# Side-chain replacements in a nanobody against a DUF695 protein

The target was a DUF695 domain-containing protein from Pseudomonadota.

Target sequence: MRKTYPLRPEGKHPDRVLDAVKHDIRKYMKRERRRDLPEGADFWDFDCRFGATQDTAVEVQASQLTASLDVLAQGGATHCYVELLARPAVWQRREADVNAGADHPAQSADGPDSDTPSSDDTPH

Starting nanobody, numbered sequentially along the chain: EVQLVESGGGLVQAGGSLRLSCAASGFTVSTYDMYWYRQAPGKQRVVVASIVGETATLYSNSVKGRFTISRDNAKNTVYLQMNSLKPEDTAVYYCARPDTPNPSSDLHWGQGTQVTVSS

Predicted structure:
Amino acid sequence: MRKTYPLRPEGKHPDRVLDAVKHDIRKYMKRERRRDLPEGADFWDFDCRFGATQDTAVEVQASQLTASLDVLAQGGATHCYVELLARPAVWQRREADVNAGADHPAQSADGPDSDTPSSDDTPH
Amino acid sequence: EVQLVESGGGLVQAGGSLRLSCAASGFTVSTYDMYWYRQAPGKQRVVVASIVGETATLYSNSVKGRFTISRDNAKNTVYLQMNSLKPEDTAVYYCARPDTPNPSSDLHWGQGTQVTVSS
């Protein structure tokens, strides 16, 4: 996905506009995570760029995208550019081998296919 | 007529700090989004910090928590405070302004200032 969103369109409340942008992004990421994985991959991850325009966007962690949107919107930006490129990824397996005793998952974060917006941060 | 002049670069040891300045003329910095880019040898020029609208600041992952962009409207100047410098921060640093506030690919650039971080 490479998309520019207006944040201050006429006749719309900025908070509702921002919520709609976040919802569109969550729907896109959810759809991409459901795609068939290529051989050797465990899940879909994302490379993310974010800023006011495509040419001025910075690399950000996809888990920080909601916070970055809040920063731009609260700071008075009129547009934002979101780039989310799905790419196949693998879990870090060495820690799983050492900890075969199944300690509680770190931070109770939902897995990659979760619908819940409660975890924008996905620590591994 | 639009001019951006960077200064404050130099040689510094890893862990050190520098403050870059971008003196602007021909426009008012408070009316435009302002950016710091860097270009390492043999690499593409990339944005590392931005100030957008009135108060929004964004940083690339590689500099977040170490660099701070700010502006002084009375002096018509943009700053980049660089702390905890690493050898990977070695680059020519450029101040940039977009041509218009609309989504546009065109930028006005300064001449750049060299930052060299020794290990």

Every structure and every verdict on binding here came from prediction rather than measurement.

## Tyrosine in place of Ala56

With tyrosine in place of the binder's Ala56, predicted affinity fell sharply. This CDR2 alanine had rested against Val71, Leu72 and Gly75 on a target helix. The variant could not be placed reliably on the target, probably because a ring needed more room than the helix allowed.

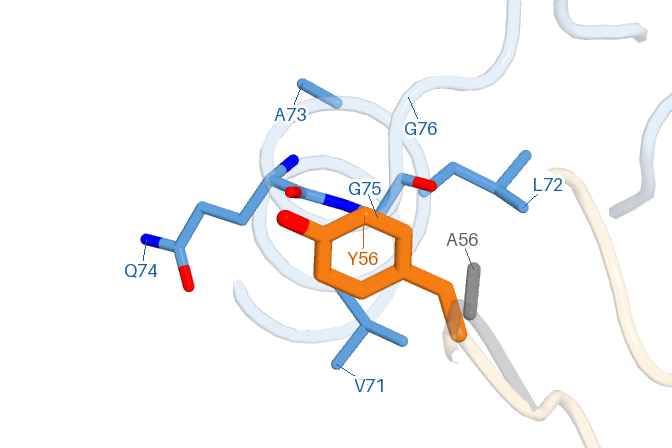
Tyrosine (orange) in place of Ala56 (gray), overlaid on the earlier pose, with target residues Val71 through Gly76 in blue. Throughout, dashed lines are the polar contacts of just the one model drawn; some don't hold up in repeat predictions, and the text doesn't count them.

## Tyrosine in place of Asp106

The design with tyrosine in place of Asp106 seemed, in the prediction, to bind far less strongly than the incumbent, still the starting sequence. This CDR3 aspartate had no persistent target contact, yet the variant had no convincing binding mode. The contacts did not explain the loss.

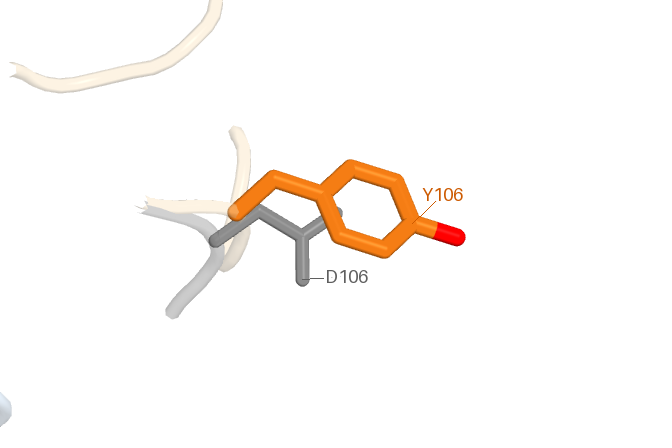
Tyrosine in place of Asp106, overlaid on the earlier pose, with no target residue near enough to draw.

## Phenylalanine in place of Tyr59

Introduced into the incumbent, phenylalanine in place of Tyr59 produced no net change in predicted binding. Either ring at this CDR2 position only grazed the target's Val58, Glu59 and Val60, so the hydroxyl apparently contributed little. Tyrosine stayed.

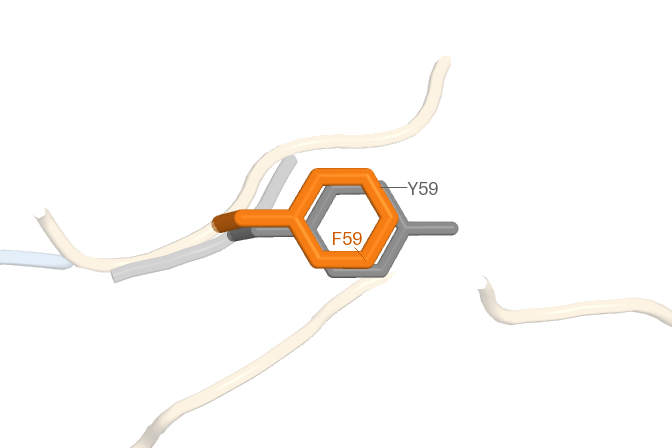
Phenylalanine in place of Tyr59, with no target residue near enough to draw.

## Tyrosine in place of Leu58

Modelled binding deteriorated badly with tyrosine in place of Leu58. The CDR2 leucine had sat against a hydrophobic patch formed by the target's Phe50 and Leu72, whereas the variant gave no dependable complex. A longer, rigid side chain with a polar tip presumably fitted that patch poorly.

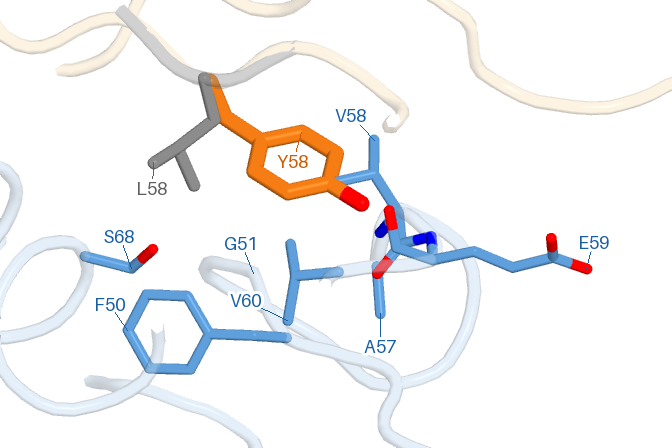
Tyrosine in place of Leu58, overlaid on the earlier pose, near target residues including Phe50, Val58 and Ser68.

## Histidine in place of Ser105

Introducing histidine in place of Ser105 was predicted to leave binding much as it was. The CDR3 serine had only brushed the target's Asp55, while histidine lay against it. The extra contact brought no evident benefit, and serine was retained.

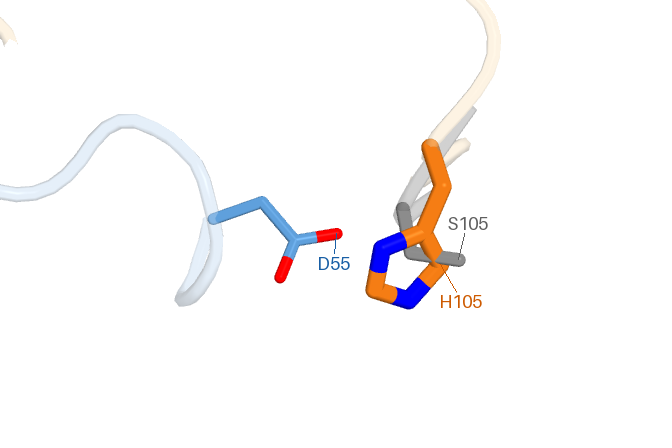
Histidine in place of Ser105, beside target Asp55.

## Tyrosine in place of Ser105

With tyrosine in place of Ser105, computed affinity dropped steeply. Serine's light touch on the target's Asp55 gave way to an uncertain placement of the whole binder. Since histidine had been tolerated, the likely difficulty was tyrosine's greater size rather than the presence of a ring.

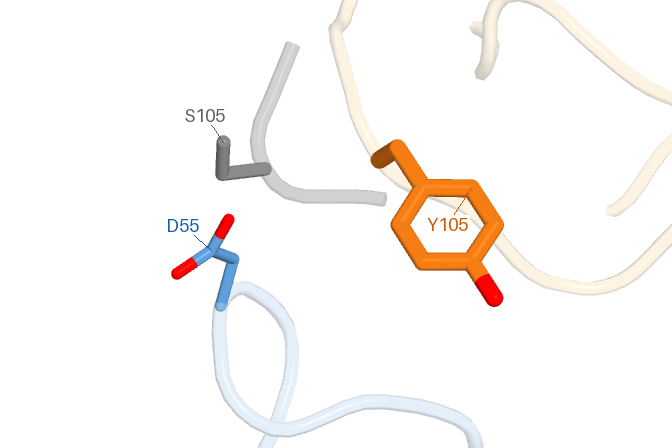
Tyrosine in place of Ser105, beside target Asp55.

## Lysine in place of Tyr35

The design with lysine in place of Tyr35 appeared, as modelled, to bind much more weakly than the incumbent. The CDR1 tyrosine had both pressed against the target's Thr56 and hydrogen-bonded to it, and no reliable complex emerged with lysine. A flexible, charged chain probably could not substitute for a flat ring carrying a firmly positioned hydroxyl.

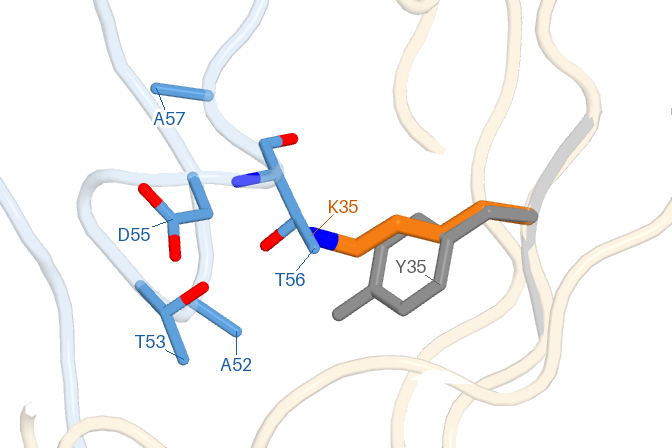
Lysine in place of Tyr35, overlaid on the earlier pose, near target residues including Ala52, Asp55 and Thr56.

## Glycine in place of Ala56

Put into the incumbent, glycine in place of Ala56 produced a gain in predicted binding. Alanine had packed against the target's Val71, Leu72 and Gly75, which glycine merely skimmed. Losing the methyl, or gaining backbone freedom, may have eased the fit of CDR2, where the binder's Glu54 and Thr55 made main-chain hydrogen bonds to target Gly75. This design became the incumbent.

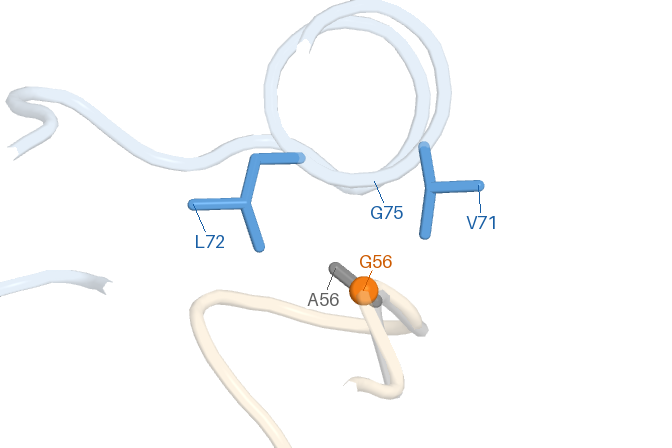
Glycine in place of Ala56, beside target Val71, Leu72 and Gly75.

## Tryptophan in place of Gly56

Predicted binding worsened greatly with tryptophan in place of Gly56. Glycine had lain lightly against the target helix at Val71, Leu72 and Gly75, but the variant had no trustworthy orientation. Together with the tyrosine result, this suggested a gap too narrow for an aromatic side chain.

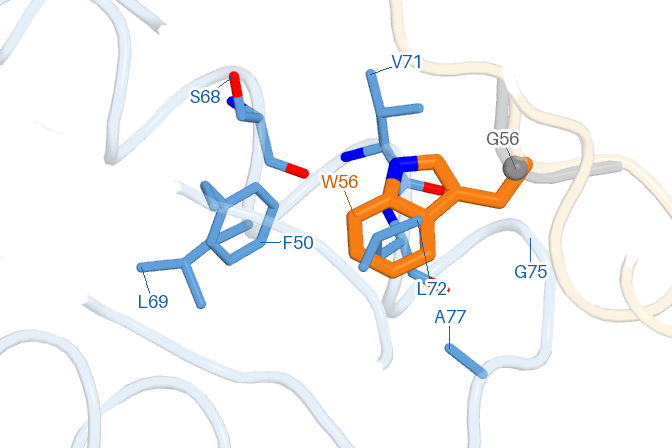
Tryptophan in place of Gly56, overlaid on the earlier pose, near target residues including Phe50, Val71, Leu72 and Gly75.

## Lysine in place of Tyr35, alongside Gly56

Introducing lysine in place of Tyr35, now with Gly56 present, was predicted to lower binding severely. The replacement again removed the ring and hydroxyl that engaged the target's Thr56, and again left the complex ill defined. The improvement in CDR2 had evidently not made this tyrosine dispensable.

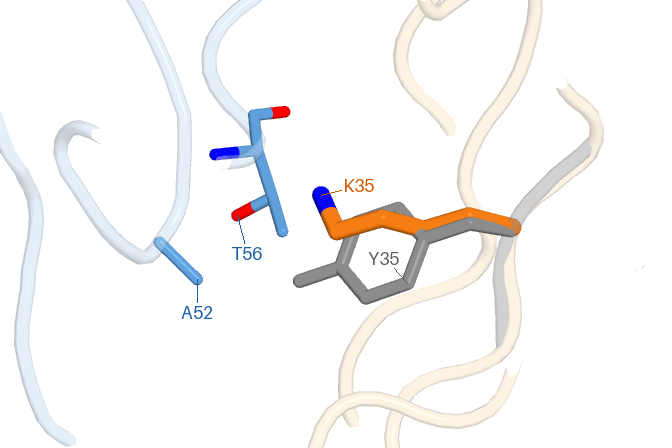
Lysine in place of Tyr35, overlaid on the earlier pose, near target Ala52 and Thr56.

## Asparagine in place of Ser105

With asparagine in place of Ser105, predicted affinity rose. Serine had scarcely reached the target's Asp55, whereas asparagine packed against it and hydrogen-bonded both to its backbone and to target Thr53. An amide can donate and accept hydrogen bonds, and this one seemed to have just the reach for that polar stretch. The design, carrying Gly56 and Asn105, became the incumbent.

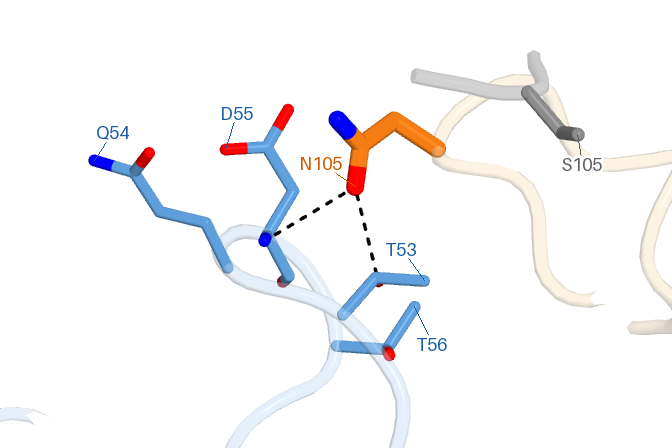
Asparagine in place of Ser105, beside target Thr53, Gln54, Asp55 and Thr56.

## Alanine in place of Asn105

The design with alanine in place of Asn105 seemed, by computation, to bind far more weakly than the incumbent. Alanine kept none of the amide's contacts with the target's Thr53 and Asp55. The binder's Leu107 also came away from target Thr56, while its Pro103 settled against target Thr53, suggesting that the asparagine had helped to position CDR3.

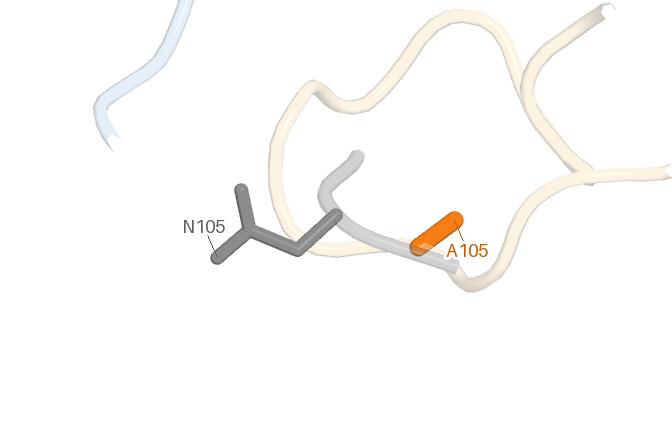
Alanine in place of Asn105, with the earlier binder overlaid on the new pose and no target residue near enough to draw.

## Serine in place of Thr31

Made in the incumbent, serine in place of Thr31 produced essentially no change in modelled binding. Neither residue at this CDR1 position held a lasting contact with the target, so the missing methyl probably mattered little. Threonine was kept.

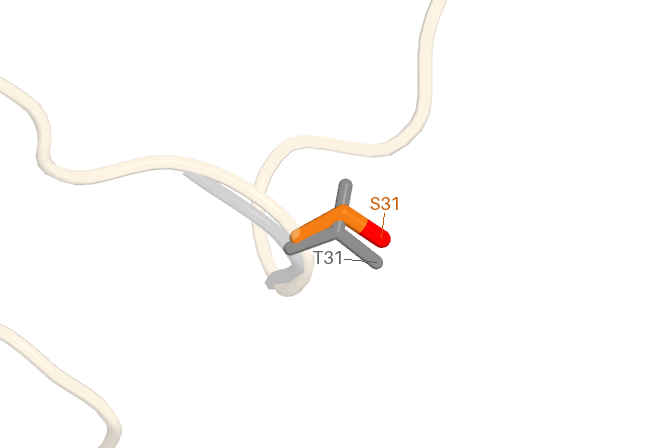
Serine in place of Thr31, with no target residue near enough to draw.

## Phenylalanine in place of Gly53

Computed binding deteriorated sharply with phenylalanine in place of Gly53. This CDR2 glycine had just touched the target's Gly75, Gly76 and Ala77, where the helix ran into a loop, and the variant could not be positioned with any certainty. The ring may have collided with that turn, or CDR2 may have needed glycine's flexibility.

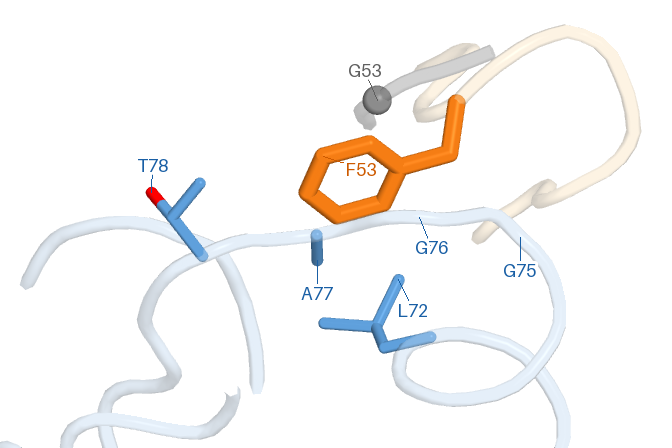
Phenylalanine in place of Gly53, overlaid on the earlier pose, near target Leu72 and Gly75 through Thr78.

## Tyrosine in place of Leu58, alongside Gly56 and Asn105

Introducing tyrosine in place of Leu58, now with Gly56 and Asn105 present, was predicted to weaken binding greatly. Leucine by this stage lay against the target's Ser68 as well as Phe50 and Leu72. Tyrosine again gave no credible complex, which pointed to a local misfit in both backgrounds.

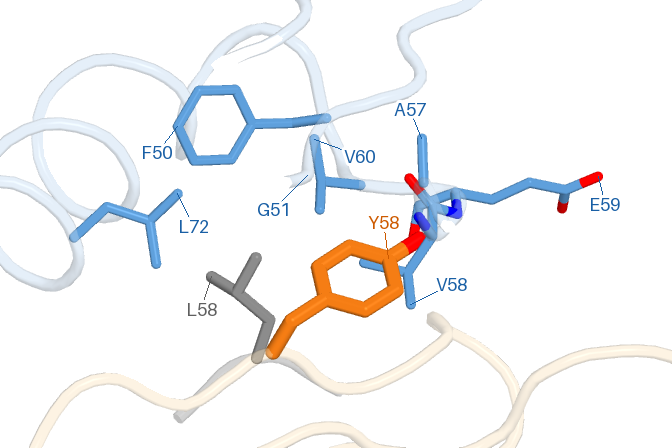
Tyrosine in place of Leu58, overlaid on the earlier pose, near target residues including Phe50, Val58 and Leu72.

## Aspartate in place of Ser104

With aspartate in place of Ser104, expected affinity fell a long way. The CDR3 serine had only grazed the target's Thr53 and Thr56, and aspartate made no stable contact. The neighbouring Asn105, however, lost its packing and both hydrogen bonds, and a new contact between binder Val52 and target Ala77 did not compensate. Repulsion from the target's Asp55 may have displaced the loop.

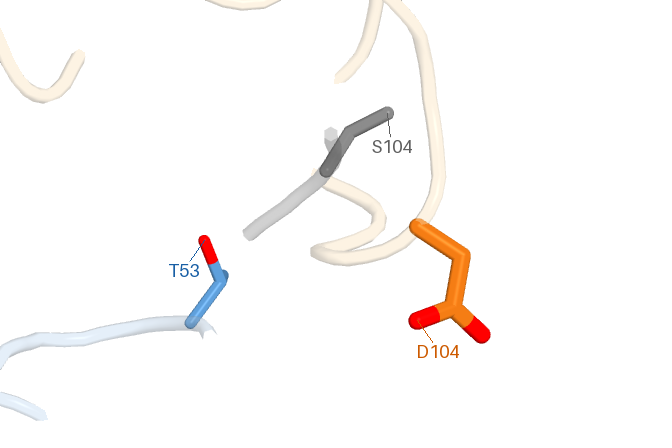
Aspartate in place of Ser104, beside target Thr53.

## Glycine in place of Ala56 with asparagine in place of Ser105

The best design overall carried these two replacements. It had a confidently modelled interface and was predicted to bind far better than the starting nanobody.

Final sequence: EVQLVESGGGLVQAGGSLRLSCAASGFTVSTYDMYWYRQAPGKQRVVVASIVGETGTLYSNSVKGRFTISRDNAKNTVYLQMNSLKPEDTAVYYCARPDTPNPSNDLHWGQGTQVTVSS

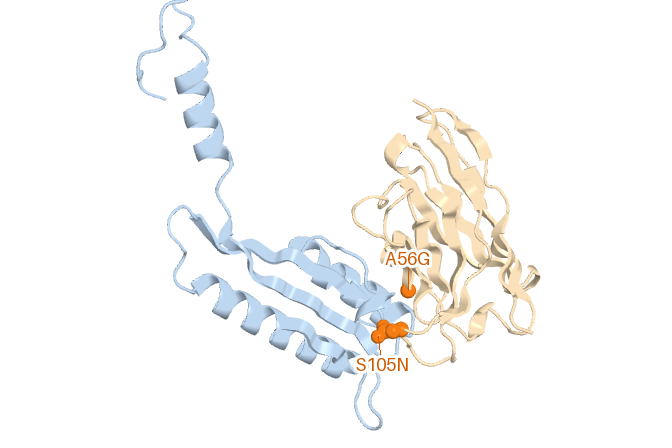
The whole final complex, with the target pale blue, the binder pale orange, and the replacements Gly56 and Asn105 as orange spheres.

Against the target's polar stretch from Thr53 to Thr56, the predictions favored neutral hydrogen-bonding side chains: the binder's Tyr35 on target Thr56, and its Asn105 on target Thr53 and Asp55. Against the target's Phe50, Ser68 and Leu72, they favored the aliphatic Leu58. Glycine was preferred at binder positions 53 and 56, flanking the main-chain hydrogen bonds to target Gly75.

Other parts of the interface were never varied, so their preferences remained untested. The binder's Tyr37 hydrogen-bonded to the target backbone at Asp55, and its Asn61 did so at Glu59 and Gln61, while its Val47, Val52 and Leu107 supplied packing.

The predictions disfavored large aromatics at binder positions 53, 56, 58, 105 and 106, lysine at 35, aspartate at 104 and alanine at 105. Above all, they favored a CDR2 small enough to lie close to the target helix and a CDR3 that kept its amide within hydrogen-bonding reach.